Changing a minibinder against an AraC effector-binding domain

The target is an AraC effector-binding domain-containing protein from Actinomycetes.

Target sequence: MSYQVSIEQVQACRTAVVAATTSWAQFPALWGTLLGEVWASVRAAGAASGCRTVMLYHDDVPNVEVGVALREACPLTGRVVPSVLPAGLVATTVHRGPYAALAAAHQAVLDHCSAGGLRPAGPRWEIYGDHRDDPADLETEIYWLLSAPEDRGAVSAAAAMSNRSVT

Starting binder: DDRRDDRRDDRRDRRRLLRRLQRIIKKAKKRQSDDVAKRFESLERRILQNLDDEEEFNQLLQEFFLLLYFVNWEQ

Co-folded model of the target and the binder:
């Protein structure tokens, strides 16, 4: 199944997270502890309903933020802090299927950027949709922040670019 | 939604799912570090404690399947 990749301008999305610098070897063992702390803090604030788990990778070290997208600001405890998923121009798609296949969605985004001459800025994130019993029904939003566009006027001024927004 | 009044059947289905997860957890613990195994055990207990809270049950299931993804346990 091919992915439909879109280029979009997004607003910052409020999160509650634990931030960490880690390694790819250590991150899997760390992730569960960090997410558990975030959910405990958000549940204690009475703010858990409607929140979605998110994963933000700032770079390839990786420097990470593990947590949840908040519907509203809430008090947080311990090392859980308010943060944001970045605002800006993104390349984005929705992966429909098991989490084990998420790498293909990321690759599709990167391939789209390469073909279009768009440069990822480094940060990328995942927003996980609600749990589904059939893994084929899982939906995960994938975002890659792009380097600032050099000529945004060309997108608005060009009839072809306006046609994309109309269709 | 008629499905809401059939939620006693949904609780039974959640127990059946938990038994399946327990088998997955048993296999995963054989291949993981002690710290990761403790995370699976914690999730198992929290899922069992929340069979009546659909929203929290589903969040905990998501945490479970994401943990499986992040540990790359199929290596």
């Amino acid at each position: 199944m091919s992915y439909q990749v879109s280029i979009e301008q997004v607003q910052a999305c409020r999160t509650a997270v634990v931030a960490a610098t880690t390694s790819w070897a250590q991150f899997p063992a760390l992730w569960g502890t960090l997410l558990g702390e975030v959910w405990a803090s958000v549940r204690a604030a009475g703010a858990a309903s409607g929140c979605r788990t998110v994963m933000l990778y700032h770079d390839d070290v990786p420097n990470v933020e593990v947590g949840v997208a908040l519907r509203e600001a809430c008090p947080l405890t311990g090392r859980v802090v308010p943060s944001v998923l970045p605002a800006g121009l993104v390349a984005t798609t929705v992966h429909r299927g098991p989490y084990a296949a998420l790498a293909a969605a990321h690759q599709a985004v990167l391939d789209h950027c390469s073909a279009g001459g768009l440069r990822p800025a480094g940060p990328r994130w995942e927003i996980y949709g609600d749990h589904r019993d059939d893994p084929a029904d899982l939906e995960t939003e994938i975002y890659w922040l792009l380097s600032a566009p050099e000529d945004r006027g060309a997108v608005s001024a060009a009839a072809a670019m306006s046609n994309r927004s109309v269709t | 939604d008629d499905r809401r009044d059939d939620r006693r059947d949904d609780r039974r289905d959640r127990r059946r799912l938990l038994r399946r997860l327990q088998r997955i957890i048993k296999k995963a613990k054989k291949r993981q570090s002690d710290d990761v195994a403790k995370r699976f055990e914690s999730l198992e207990r929290r899922i069992l404690q929340n069979l009546d809270d659909e929203e929290e049950f589903n969040q905990l299931l998501q945490e479970f399947f994401l943990l499986l993804y992040f540990v790359n346990w199929e290596q």

Nothing here was measured: both the structures and the effects on binding are computed predictions.

Problem: The starting binder is the first template. Its Val36, in helix 2, touches target Ala29, and its Tyr69, in helix 3, rests against target Tyr99 and Leu102. Suppose Val36Ile and Tyr69Ala are introduced. What happens to binding?

Solution: It is predicted to weaken, so the template stays. Ile36 still touches Ala29, while Ala69 meets target Tyr99 and Ala100 but falls short of Leu102. Losing the ring is a plausible cost, though the two changes are not tested separately.

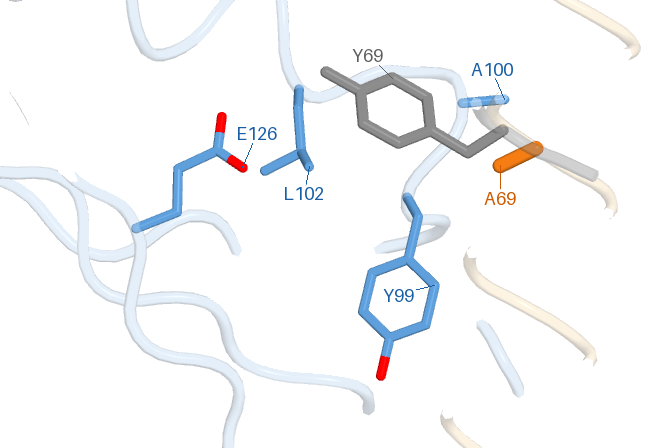
Tyr69Ala, with the old side chain in gray, the new one in orange, and target Tyr99, Ala100 and Leu102 in blue. The close-ups each come from a single predicted structure, whose polar contacts are dashed; the discussion ignores those that don't recur across predictions.

Problem: Binder Glu63, in helix 3, lies against target Leu35. What happens to binding when the binder carries Glu63Leu?

Solution: Predicted binding deteriorates, and the change is dropped. Leu63 touches both Leu35 and Trp31 of the target, which looks like a good hydrophobic match, so the contacts do not explain the loss. The position may prefer a side chain with a polar tip.

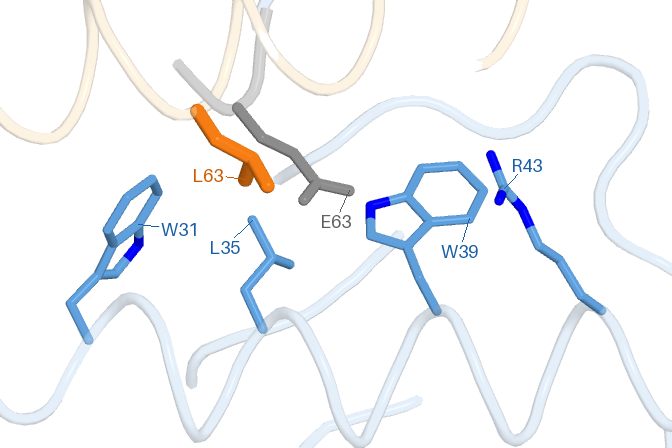
Glu63Leu beside target Trp31, Leu35, Trp39 and Arg43.

Problem: In helix 3, binder Gln62 hydrogen-bonds to target Thr53 and the backbone of Gly129, while binder Phe65 leans on target Tyr99 and His131. Is the mutant with Gln62His and Phe65Arg a poorer binder than the template?

Solution: Yes, it is predicted to be poorer, and neither change is kept. His62 trades the glutamine's hydrogen bonds for a bond to target Tyr99 and contact with Tyr128. Arg65 keeps the old neighbors, reaches target Pro135, and hydrogen-bonds to His131 and the backbone of Asp133. New contacts appear elsewhere too, but the gains may not make up for losing the glutamine's bonds or the phenyl ring.

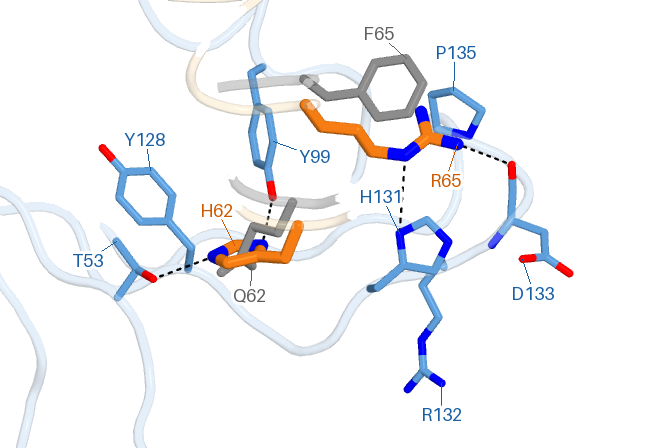
Gln62His and Phe65Arg among target Thr53, Tyr99, Tyr128, His131, Asp133 and Pro135.

Problem: Also in helix 3, binder Glu55 touches target Ser49, and binder Leu66 sits among target Trp31, Tyr99 and Tyr128. Suppose Glu55Trp and Leu66Val are made together. How does binding respond?

Solution: It is expected to weaken greatly, so the template stands. The mutant cannot be placed on the target with confidence, leaving no contacts to read. Valine may be too short for the aromatic cluster, or tryptophan too bulky beside Ser49; this pair alone cannot say.

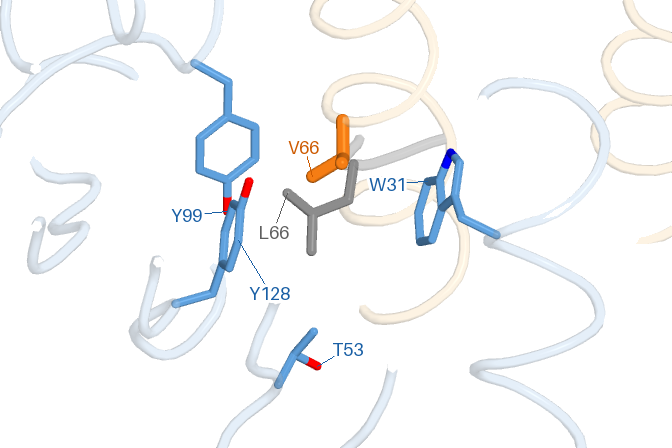
Leu66Val with target Trp31, Thr53, Tyr99 and Tyr128.

Problem: Binder Trp73, near the end of helix 3, makes no consistent contact with the target. What happens to binding with Trp73Arg?

Solution: Predicted binding improves greatly, and this mutant becomes the template. Arg73 lies against target Trp24 and hydrogen-bonds to target Tyr57. Elsewhere, binder Arg39 picks up target Ala29, and binder Phe70 loses touch with target Met55. Arginine probably suits this spot because its long, flexible chain can run along a ring and still deliver a hydrogen bond donor to the tyrosine.

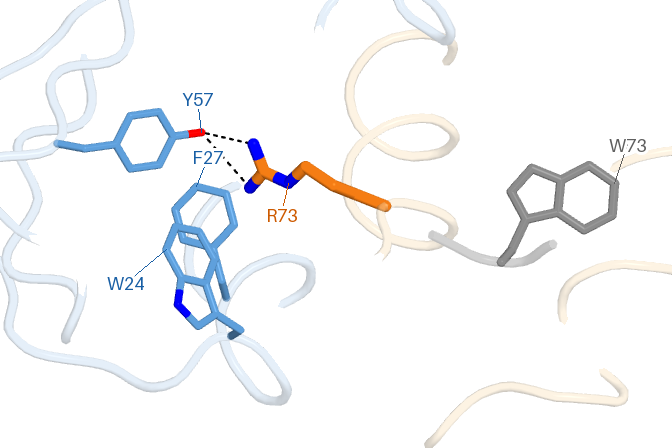
Trp73Arg near target Trp24, Phe27 and Tyr57, with the earlier binder laid onto the mutant's pose.

Problem: Binder Leu66 still nestles among target Trp31, Tyr99 and Tyr128. With Leu66Val as its only change, is the mutant a poorer binder than the template?

Solution: Yes, far poorer in the prediction, so leucine stays. No reliable arrangement of the complex emerges, and this time the valine alone is responsible. Being shorter, it probably cannot fill the space between the rings, and its branching next to the backbone is also less favorable in a helix.

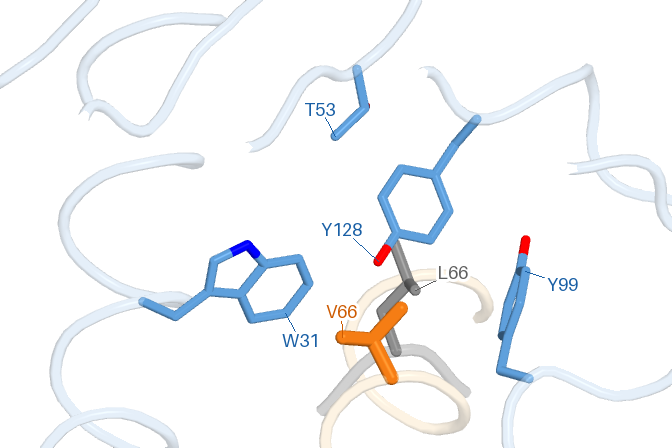
Leu66Val amid target Trp31, Thr53, Tyr99 and Tyr128.

Problem: Binder Phe70, in helix 3, presses against target Phe27, Pro28 and Trp31. Suppose Phe70Tyr adds a hydroxyl to its ring. What happens to binding?

Solution: It is predicted to weaken sharply, and the change is discarded. Tyr70 keeps the same neighbors and even adds a hydrogen bond to target Tyr128, so the contacts alone do not account for this. Perhaps taking the hydroxyl out of water and fitting it into a snug, nonpolar space costs more than the bond returns.

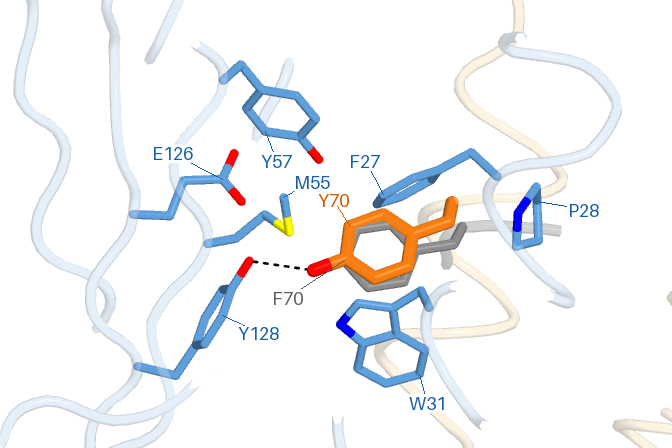
Phe70Tyr with target Phe27, Pro28, Trp31 and Tyr128.

Problem: Binder Leu66 touches target Trp31, Tyr99 and Tyr128, and a helical turn away, binder Tyr69 touches target Tyr99 and Leu102. What happens when the binder carries both Leu66Val and Tyr69Met?

Solution: Modelled binding deteriorates badly, and the template is unchanged. The binder's position on the target becomes uncertain. Leu66Val does this by itself, so the mutant says little about methionine except that it offers no rescue.

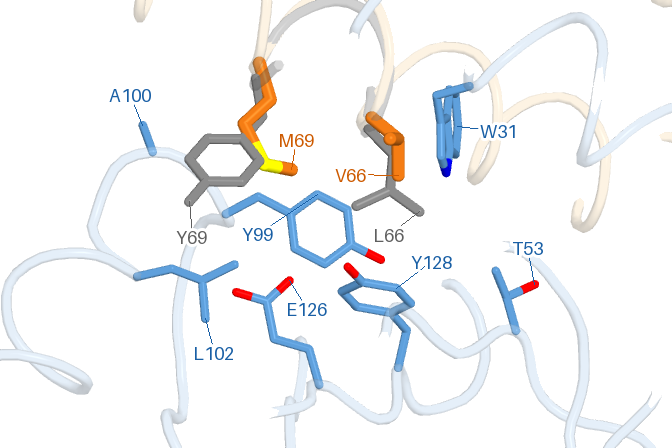
Leu66Val and Tyr69Met laid onto the template's pose, near target Trp31, Tyr99, Leu102 and Tyr128.

Problem: Binder Arg73 rests on target Trp24 and hydrogen-bonds to target Tyr57. Is the Arg73Tyr mutant a poorer binder than the template?

Solution: Yes, it is predicted to be poorer, so arginine remains. Tyr73 finds no lasting contact with the target, although binder Arg39 gains one with target Gly32. Neither tryptophan nor tyrosine settles here, which suggests that arginine's reach and polar tip matter more than an aromatic surface.

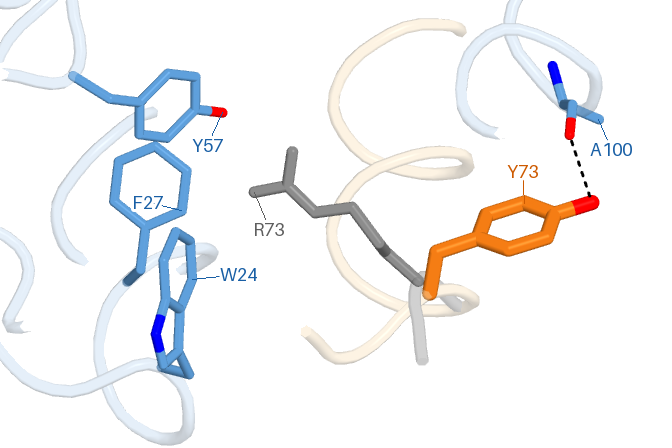
Arg73Tyr near target Trp24, Phe27, Tyr57 and Ala100.

Problem: Binder Leu17, in helix 1, has no regular contact with the target, while binder Glu63 now touches target Trp31 and Leu35. Suppose Leu17Ile and Glu63Gln are introduced. What happens to binding?

Solution: It is predicted to improve, and both changes join the template. Ile17 stays off the interface, and Gln63 touches only Leu35. Binder Arg39 gains contact with target Gly32, while binder Gln59 loses its hydrogen bond to target Arg43. A preference for a neutral, polar residue at position 63 would fit both this result and the one for leucine. But Ile17 could act through the binder's own fold, so neither change earns the credit alone.

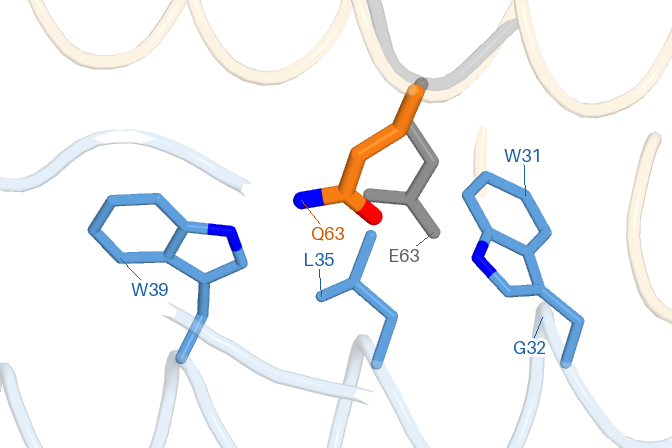
Glu63Gln beside target Trp31, Gly32, Leu35 and Trp39.

Problem: In this template, binder Val36 touches target Ala29, and binder Tyr69 spans target Tyr99, Ala100 and Leu102. What happens to binding with Val36Ile and Tyr69Ala in this setting?

Solution: Predicted binding deteriorates greatly, and both changes are set aside. This time the complex is too uncertain to interpret. The pair does harm in both backgrounds, plausibly because alanine leaves bare the surface that tyrosine covers, though Ile36 may contribute.

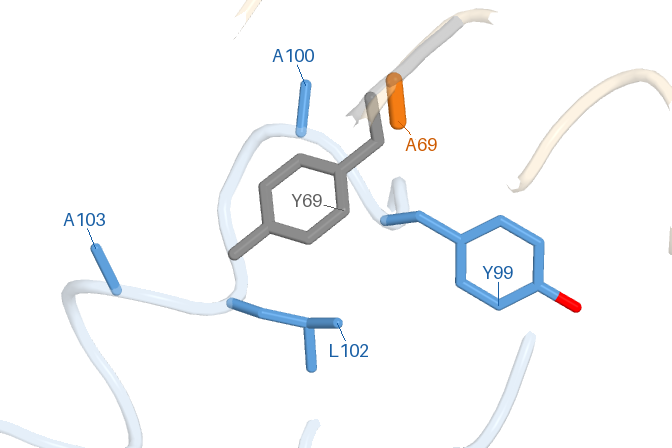
Tyr69Ala with target Tyr99, Ala100, Leu102 and Ala103.

Problem: Binder Gln62 hydrogen-bonds to target Thr53 and the backbone of Gly129. Binder Glu74, at the end of helix 3, touches target Trp24 and Pro28. Is the mutant with Gln62Ser and Glu74Gln a poorer binder than the template?

Solution: Yes, it is predicted to be much poorer, and the template holds. Ser62 only grazes target Tyr99, Gly129 and His131, and Gln74 keeps Trp24 but loses Pro28. Binder Glu55 gains hydrogen bonds to target Ser49 and the backbone of Gly50, apparently without compensating. Serine is probably too short to bridge Thr53 and Gly129. Histidine also loses that bridge, though each replacement comes with a second change.

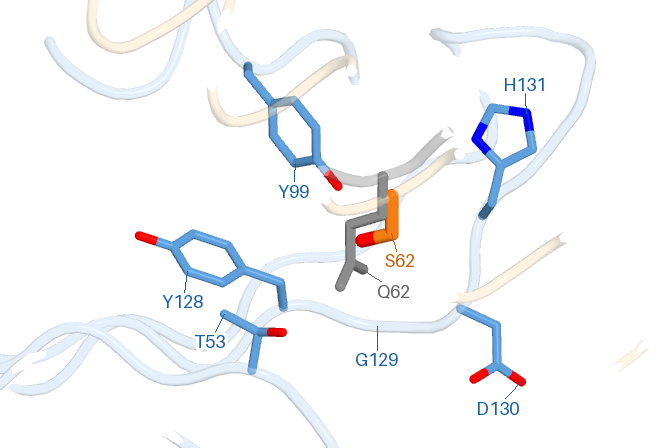
Gln62Ser among target Thr53, Tyr99, Gly129 and His131.

Problem: Binder Ile25, in helix 1, makes no sustained contact with the target. Suppose Ile25Val is introduced. What happens to binding?

Solution: Little change is predicted, and the template keeps isoleucine. Val25 does not engage the target either, so trimming a methyl group here probably leaves the binding surface much as it is.

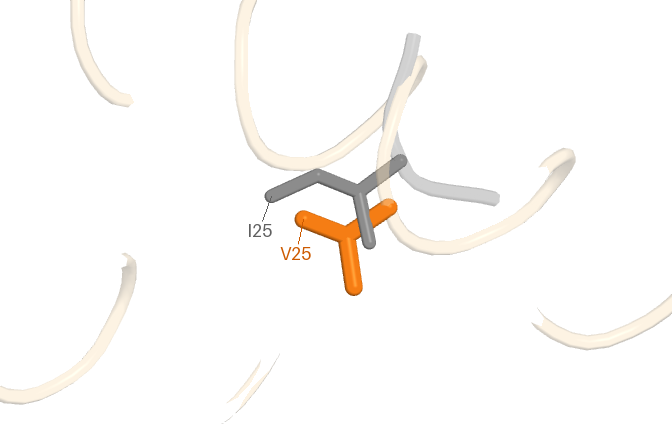
Ile25Val, with no target residue close enough to be drawn.

Problem: Binder Phe70 sits against target Phe27, Pro28 and Trp31. What happens to binding when the binder carries Phe70Asn?

Solution: Computed binding deteriorates severely, so phenylalanine stays. The mutant has no dependable placement on the target. A small, polar amide is probably a poor partner for these nonpolar rings. Taken with the tyrosine result, this suggests a site that favors a ring with no polar group attached.

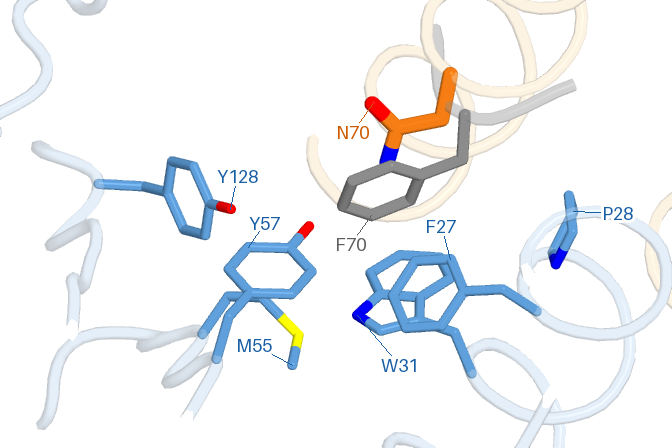
Phe70Asn laid onto the template's pose, near target Phe27, Pro28, Trp31 and Tyr128.

Problem: In helix 2, binder Arg39 touches target Ala29, Gly32 and Thr33, while binder Leu48 has no stable contact with the target. Is the mutant with Arg39Val and Leu48Ile a poorer binder than the template?

Solution: No, it is predicted to be a better one, and both changes are kept. Val39 holds on to Ala29 and Gly32 but gives up Thr33, Ile48 remains off the interface, and binder Gln59 gains a hydrogen bond to target Thr53. A compact, nonpolar side chain may suit the flat patch that alanine and glycine make on the target's helix, though an indirect effect of Ile48 cannot be excluded.

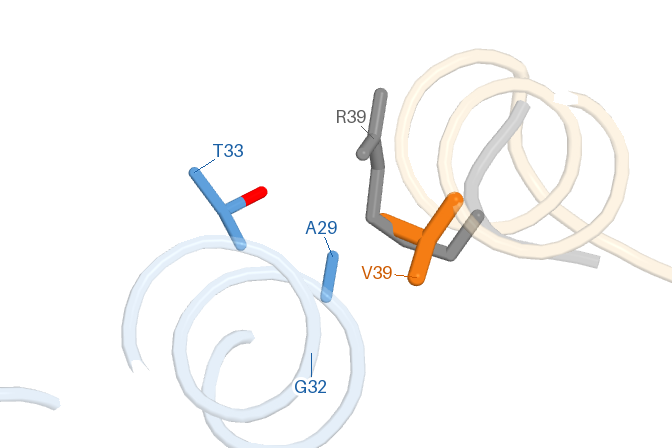
Arg39Val facing target Ala29, Gly32 and Thr33.

This last mutant is the best design overall, and it is predicted to bind far better than the starting binder. It carries Leu17Ile, Arg39Val, Leu48Ile, Glu63Gln and Trp73Arg.

Final binder: DDRRDDRRDDRRDRRRILRRLQRIIKKAKKRQSDDVAKVFESLERRIIQNLDDEEEFNQLLQQFFLLLYFVNREQ

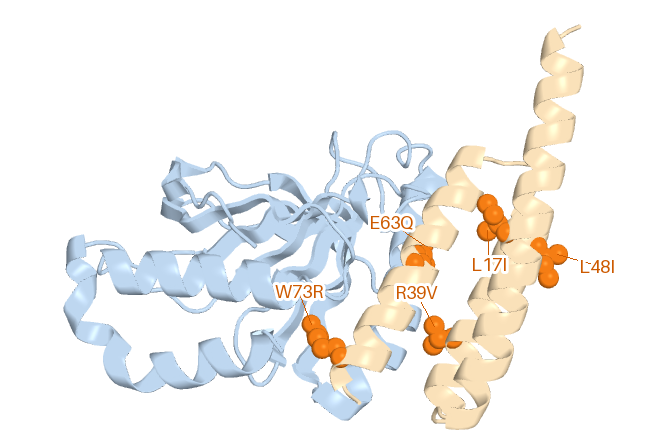
The whole final complex, with the target in pale blue, the binder in pale orange, and side chains that differ from the start as orange spheres.

The predictions favor an interface carried by the binder's helix 3, with a closely fitted hydrophobic center. That means leucine at 66 among target Trp31, Tyr99 and Tyr128, and phenylalanine at 70 against target Phe27, Pro28 and Trp31. Near the end of the helix they favor arginine at 73, long enough to hydrogen-bond to target Tyr57. Each of these preferences is backed by a change made on its own.

On the looser evidence of paired changes, they favor glutamine at 62 to bridge target Thr53 and Gly129, and tyrosine at 69 to cover target Tyr99, Ala100 and Leu102. They also lean toward a neutral, polar glutamine at 63 beside target Leu35, and compact valines at 36 and 39 where helix 2 passes target Ala29.

They argue against shortening binder Leu66 to valine, putting a polar group at 70, placing tryptophan or tyrosine at 73, or using leucine at 63. Extra contacts are not enough on this target: several mutants gain them and are still predicted to bind less well.